# Side-chain recognition between a minibinder and a Lawsonia intracellularis protein

The target, a Lawsonia intracellularis protein designated NA, or possibly one domain of it: MSSQYFQQIMEDFFKELGIESYKQPELTYVLTAQDFGEIIIAEQPTQWVTLLAQIGEKPFDSSILWYQDILIENSLLDKATPKPSLGLIGKTLIQNAQLPLEYLTLQLLKQWIEFFLKIAVENQKRFIVNWKENV

The starting binder, of 78 residues: MRREFRAKRDGDNLYILKIARGKKRTRYTLFVLPQNGPPGYSLYEVDLPADASRDEVVDAVAREAGVPREIVAALVDQ

The site lay mainly on the target's strands. Its nonpolar residues included V30, I40, L52, I89 and I94, accompanied by the polar T28, Q44 and Q54 and the acidic E26, E38 and E57. The binder met this surface with four strands and a loop.

All structures and binding effects here were computed rather than measured, and they may be mistaken. Each design was compared with its parent, the best design up to that point.

## L to Y at position 14 and Y to H at position 41

Substituting Y at 14 and H at 41 was predicted to be strongly deleterious. In the parent, binder L14 rested against target Q44, while binder Y41 covered target L52, I89 and I94 and hydrogen-bonded to N96. The new design could not be placed reliably on the target. Crowding at 14 or a more polar ring at 41 might have been responsible.

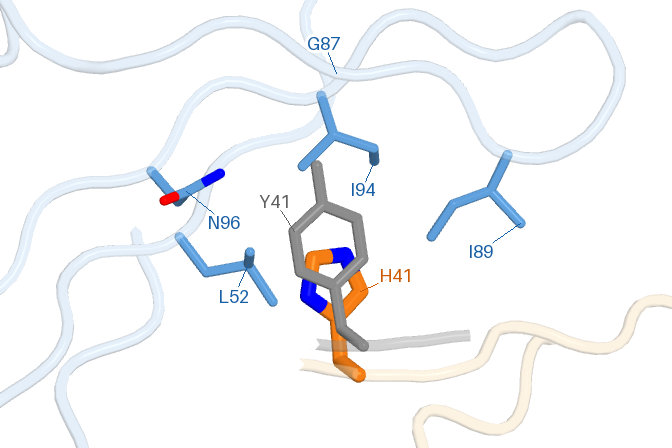
Y to H at position 41 near target L52, I89, I94 and N96, with the old side chain gray, the new one orange and target residues blue. Each close-up shows one of several predicted models, with close polar atoms joined by dashes; some don't hold up in repeat predictions, and the text doesn't count them.

## A to P at position 7

Proline at 7 was predicted to be beneficial, and this design became the parent. Like the alanine, it lay in the binder's first strand against target P25, E26 and T28. The unchanged partners did not explain the gain, though the ring may have fitted more closely or stiffened the backbone.

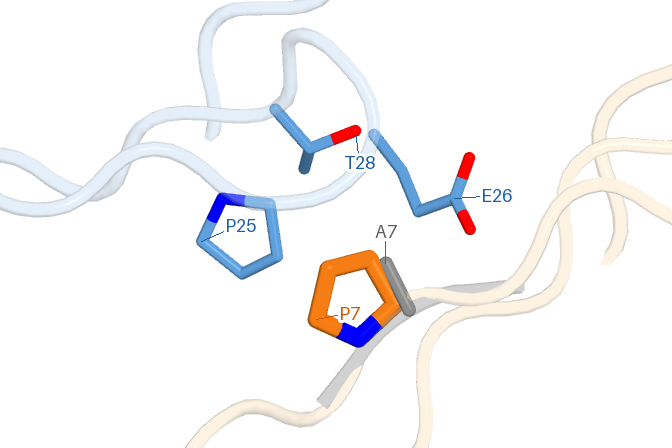
A to P at position 7, with target P25, E26 and T28.

## M to Q at position 1 and Y to L at position 41

Q at 1 together with L at 41 was predicted to be beneficial, and both were carried forward. Neither residue at position 1 made a lasting target contact. Binder L41 kept the tyrosine's packing on target L52, I89 and I94 but no longer reached N96, suggesting that an aliphatic side chain sufficed for this patch. Among other shifts, binder F31 gained target L52, and binder R9 exchanged its bond to Q44 for further bonds at E26 and L27. Neither substitution was tested alone.

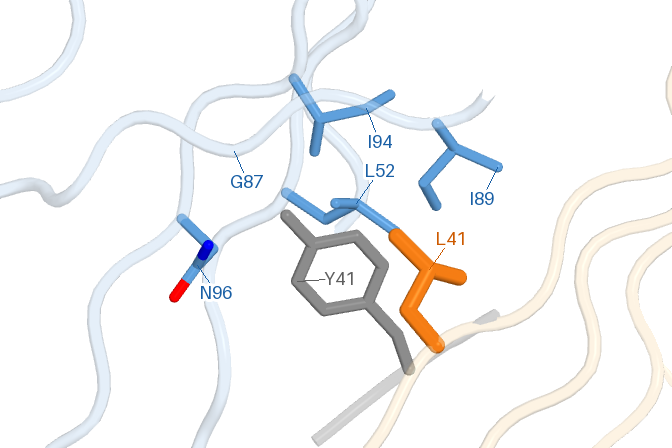
Y to L at position 41, with target L52, I89, I94 and N96.

## R to L at position 9

For leucine at 9, the prediction was strongly deleterious. Binder R9 had hydrogen-bonded to the backbone of target E26, L27 and E43, whereas leucine retained only packing on E26. An arginine can donate to several carbonyls at once and a hydrocarbon side chain to none, which probably accounted for the loss.

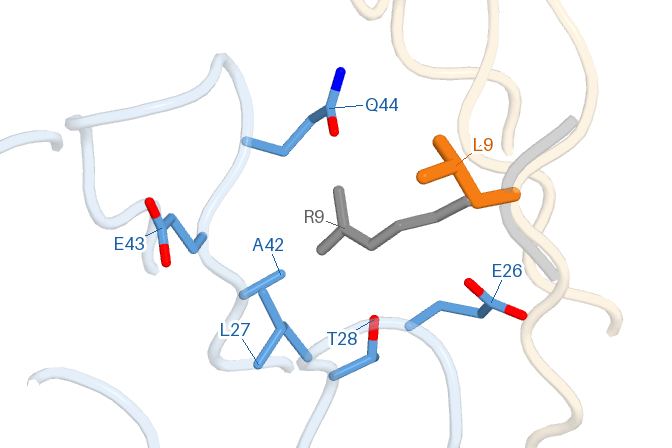
R to L at position 9, with target E26, L27, E43 and Q44.

## R to Y at position 3 and K to R at position 18

The design with Y at 3 and R at 18 carried a strongly deleterious prediction. Tyrosine still lay against target E38 but could not form the salt bridge of binder R3. Binder R18 preserved the lysine's hydrogen bond to target Q54, while binder F31 lost contact with that glutamine. Either the missing charge or the bulkier group beside Q54 could have mattered.

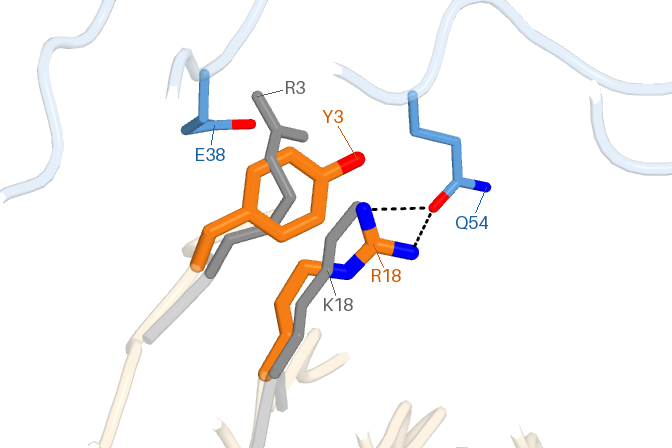
R to Y at position 3 and K to R at position 18, with target E38 and Q54.

## R to N at position 3

Asparagine at 3 was predicted to be neutral, and the parent was retained. Binder N3 packed on target E38 and replaced the salt bridge with a hydrogen bond, while binder K18 formed its own salt bridge to E38. A charge at 3 therefore seemed dispensable when the glutamate had other polar partners.

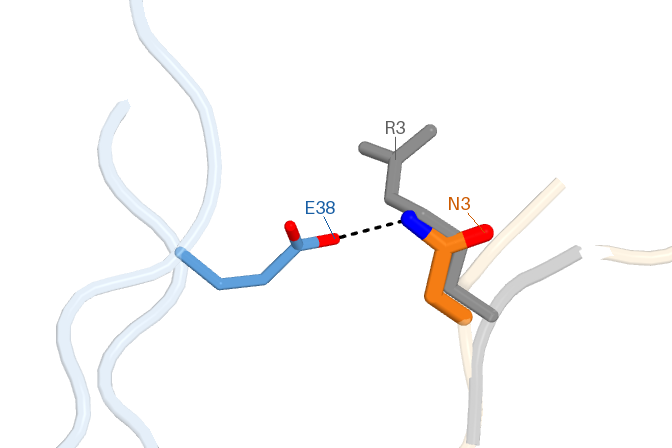
R to N at position 3, with target E38.

## F to I at position 5 and T to K at position 29

Combining I at 5 with K at 29 was predicted to be strongly deleterious. Binder F5 had spanned target V30, E38 and I40, and binder T29 had only grazed Q54. No dependable binding arrangement emerged. Isoleucine may have covered too little of the nonpolar surface, although the new lysine could also have interfered.

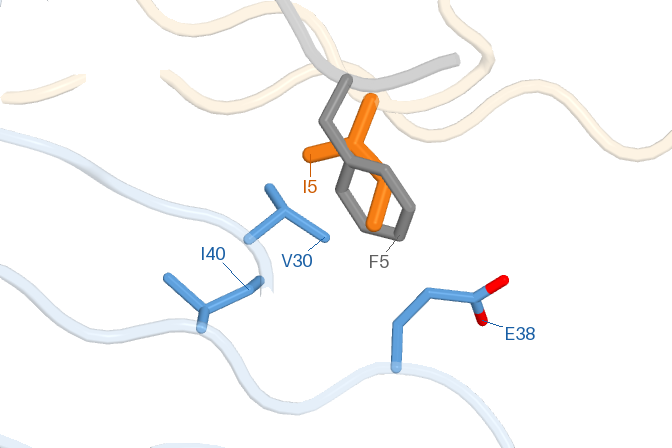
F to I at position 5, with target V30, E38 and I40.

## R to L at position 9 and F to L at position 31

Leucines at both 9 and 31 were predicted to be strongly deleterious, and the modelled complex became uncertain. The substitutions removed the arginine that bonded to the target backbone and the ring that lay on target I40, L52 and Q54. Since leucine at 9 had fared badly alone, little could be concluded about position 31.

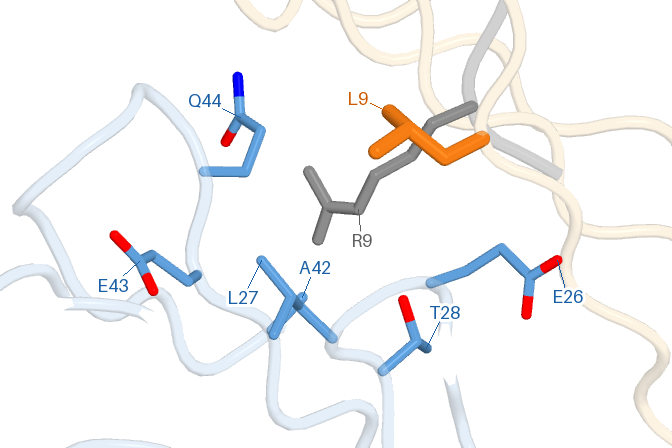
R to L at position 9 in the double substitution, with target E26, L27, E43 and Q44.

## L to K at position 43

Lysine at 43 was predicted to be deleterious. The parent's L43, in the fourth strand, packed on target I89. Lysine kept that contact and added packing and a hydrogen bond at target T92, but binder R27 lost its salt bridge to target E57. The new bond may not have repaid the cost of placing a charge beside nonpolar residues.

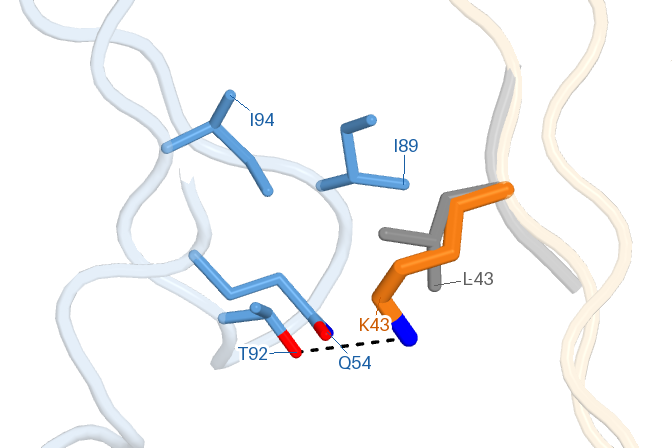
L to K at position 43, with target Q54, I89, T92 and I94.

## R to F at position 3 and P to L at position 34

A deleterious effect was predicted for F at 3 with L at 34. Phenylalanine touched target E38 without offering it a polar partner. Binder L34 lost the backbone hydrogen bond that proline had made to target Q44, and the adjacent binder Q35 lost its backbone bonds to target T46. Both sites gave up polar interactions, so the cost could not be assigned to one.

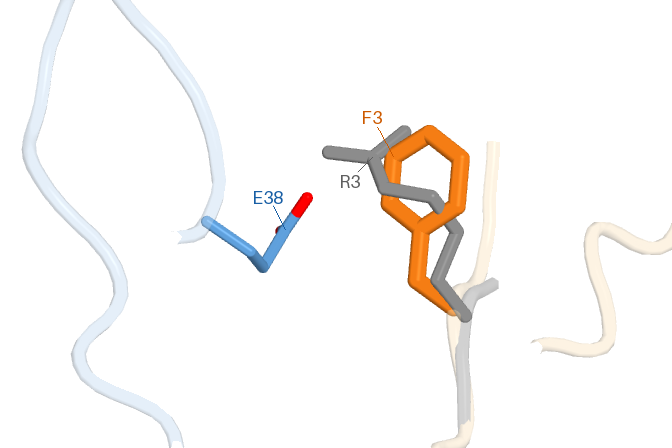
R to F at position 3, with target E38.

## I to H at position 16

Histidine at 16 was predicted to be strongly deleterious. Binder I16, in the second strand, had packed on target T28 and I40, and without it the binder had no well-defined position on the target. A flat, polar ring was probably a poor replacement for a branched hydrocarbon that favors strands.

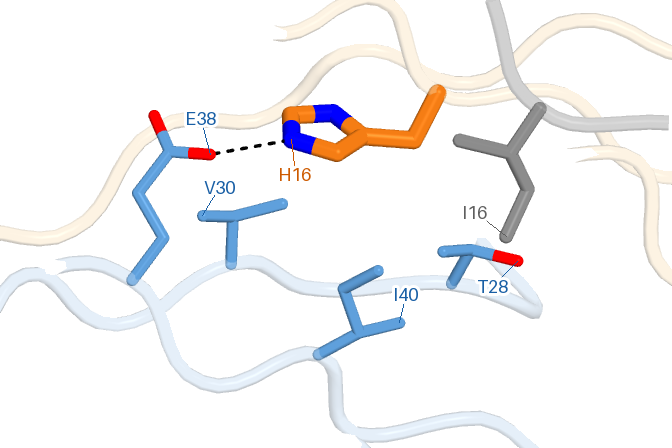
I to H at position 16, with target T28, V30, E38 and I40.

## L to I at position 43

The isomeric substitution to I at 43 was predicted to be deleterious. Isoleucine kept the leucine's contact with target I89 and also reached I94, so the contacts did not explain the decline. Branching closer to the backbone may have made the fit less comfortable.

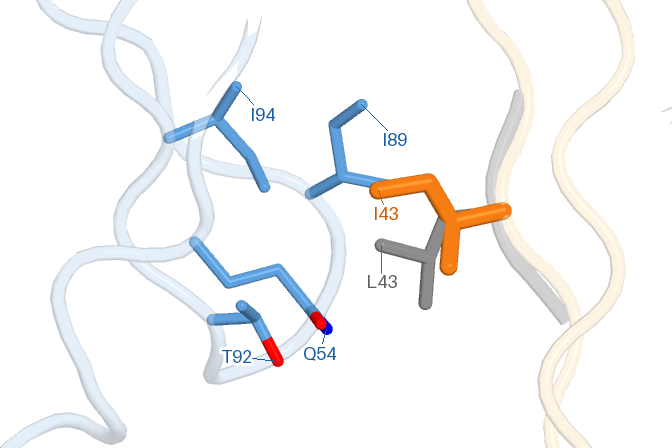
L to I at position 43, with target Q54, I89, T92 and I94.

## K to E at position 18 and P to I at position 34

Introducing E at 18 and I at 34 was predicted to be strongly deleterious. Binder E18 still hydrogen-bonded to target Q54, but it reversed a charge facing an acidic surface. Binder I34 only brushed target Q44, losing the proline's backbone bond, and binder Q35 again lost its backbone bonds to target T46. Repulsion and an altered backbone were both plausible causes.

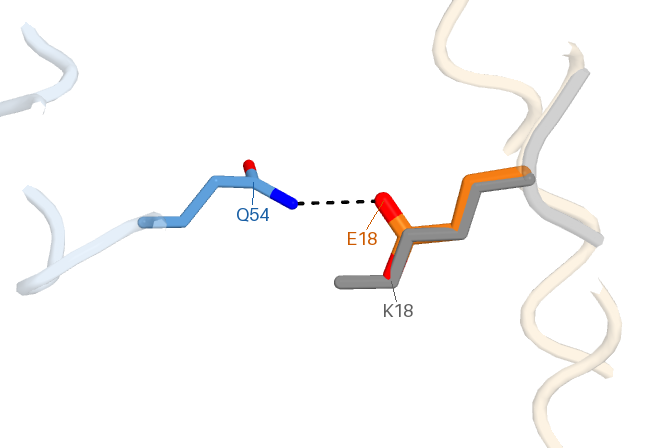
K to E at position 18, with target Q54.

## R to H at position 27

With histidine at 27, the prediction was neutral, and the parent stayed in place. The salt bridge from binder R27 to target E57 disappeared, and histidine found no stable partner. Binder E45 gained a hydrogen bond to target T92. That bond may have compensated, or the bridge may have contributed little, as is common for exposed ion pairs.

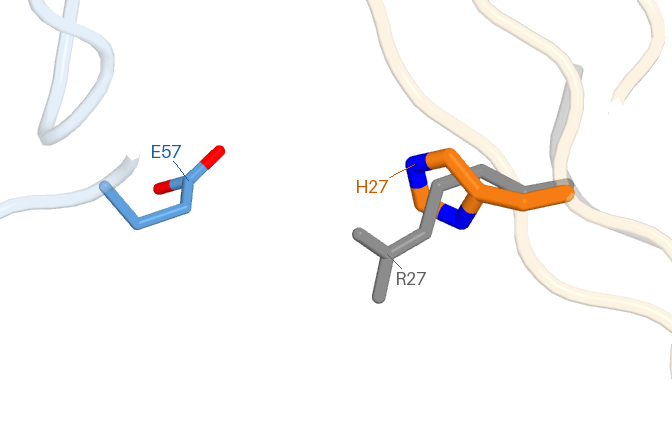
R to H at position 27, with target E57.

## P to T at position 34 and L to F at position 43

T at 34 paired with F at 43 was predicted to be deleterious. Binder F43 extended the leucine's packing from target I89 to Q54, T92 and I94. Binder T34, however, made only glancing contact with target Q44 and P45, and the backbone bonds from binder positions 34 and 35 were lost. Broader packing did not yield a better design, though the ring's own effect remained unresolved.

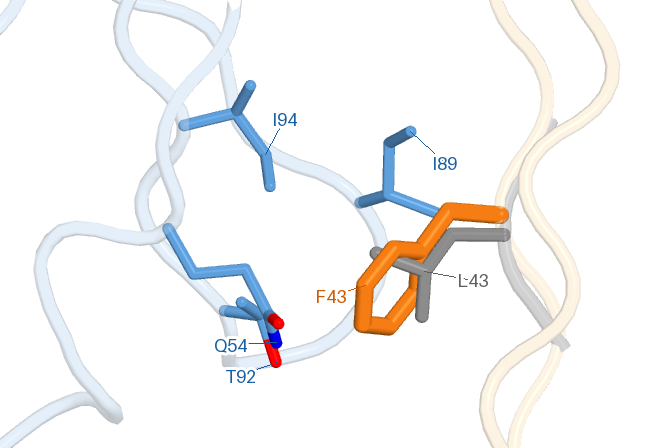
L to F at position 43, with target Q54, I89, T92 and I94.

## K to L at position 8 and L to I at position 14

The substitutions to L at 8 and I at 14 were predicted to be strongly deleterious. Binder position 8 still only skimmed target E26, and position 14 still packed on Q44. A backbone bond from binder Q35 to target T46 was lost, but the contacts offered little explanation for so large an effect.

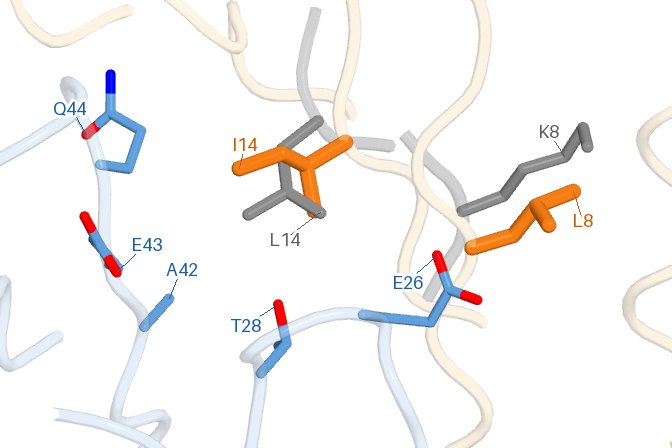
K to L at position 8 and L to I at position 14, with target E26, E43 and Q44.

## R to K at position 9

Lysine at 9 was predicted to be deleterious. It preserved the charge, the packing on target E26 and a backbone bond to that residue, but lost the arginine's side-chain bonds to the backbone of target E26, L27 and E43. Together with the larger loss for leucine, this suggested that charge helped but could not replace the reach and multiple donors of arginine.

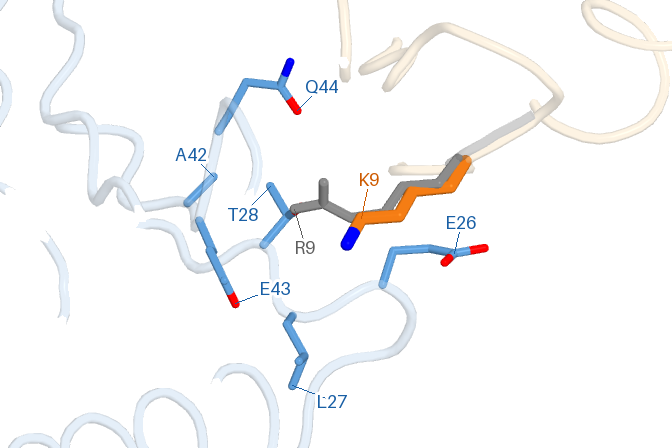
R to K at position 9, with target E26, L27, E43 and Q44.

## P to D at position 38

Aspartate at 38 was predicted to be beneficial, and it was kept. Neither residue at this binder loop position contacted the target consistently. Elsewhere, binder P7 regained target P25, and binder R9 and D12 gained hydrogen bonds to Q44, while other contacts, including a backbone bond between binder Q35 and target T46, were lost. Similar shifts had appeared in poorer designs, so they did not explain the gain. An indirect effect on the loop was possible.

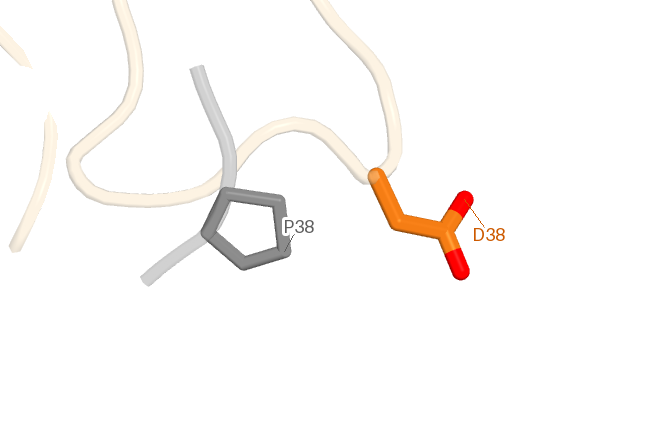
P to D at position 38, with the old binder laid onto the new pose and no target residue close enough to be drawn.

## What the target favored

The best design combined Q1, P7, D38 and L41, and had this sequence: QRREFRPKRDGDNLYILKIARGKKRTRYTLFVLPQNGDPGLSLYEVDLPADASRDEVVDAVAREAGVPREIVAALVDQ

It was predicted to be far better than the starting binder, and its interface was modelled with confidence.

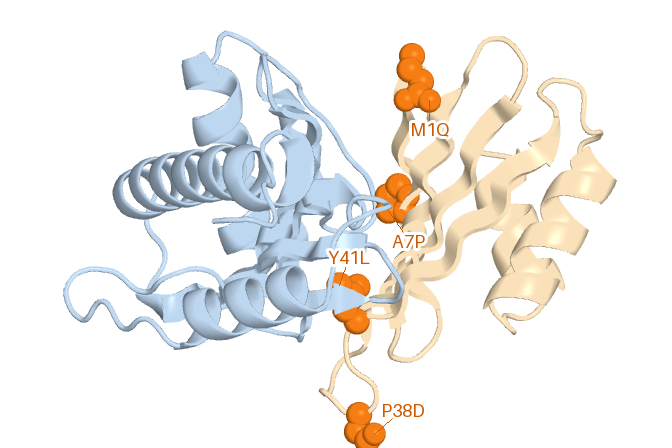
The whole final complex, with the target pale blue, the binder pale orange and side chains that differ from the start as orange spheres.

The predictions favored a nonpolar center with well-placed hydrogen bonds around it. The clearest preferences, each isolated by single substitutions, were binder R9 against the target backbone at E26 and E43, I16 on target T28 and I40, L43 beside target I89, and P7 against target P25, E26 and T28.

Binder F5, F31 and L41 completed the packing over target V30, I40, L52 and I89, while L14 and P34 met Q44 and K18 met Q54. The case for keeping these was less direct, because they were changed only in pairs. Position 3 accepted arginine or asparagine opposite target E38, and the salt bridge from position 27 appeared optional.

The predictions argued against replacing R9, even with lysine, and against polar residues at 16 or 43. More tentatively, they disfavored aromatic rings at 3, an acid at 18 and the loss of proline at 34. Extra contacts alone were a poor guide: every replacement at 43 touched more of the target, yet each of those designs was predicted to be worse than its parent.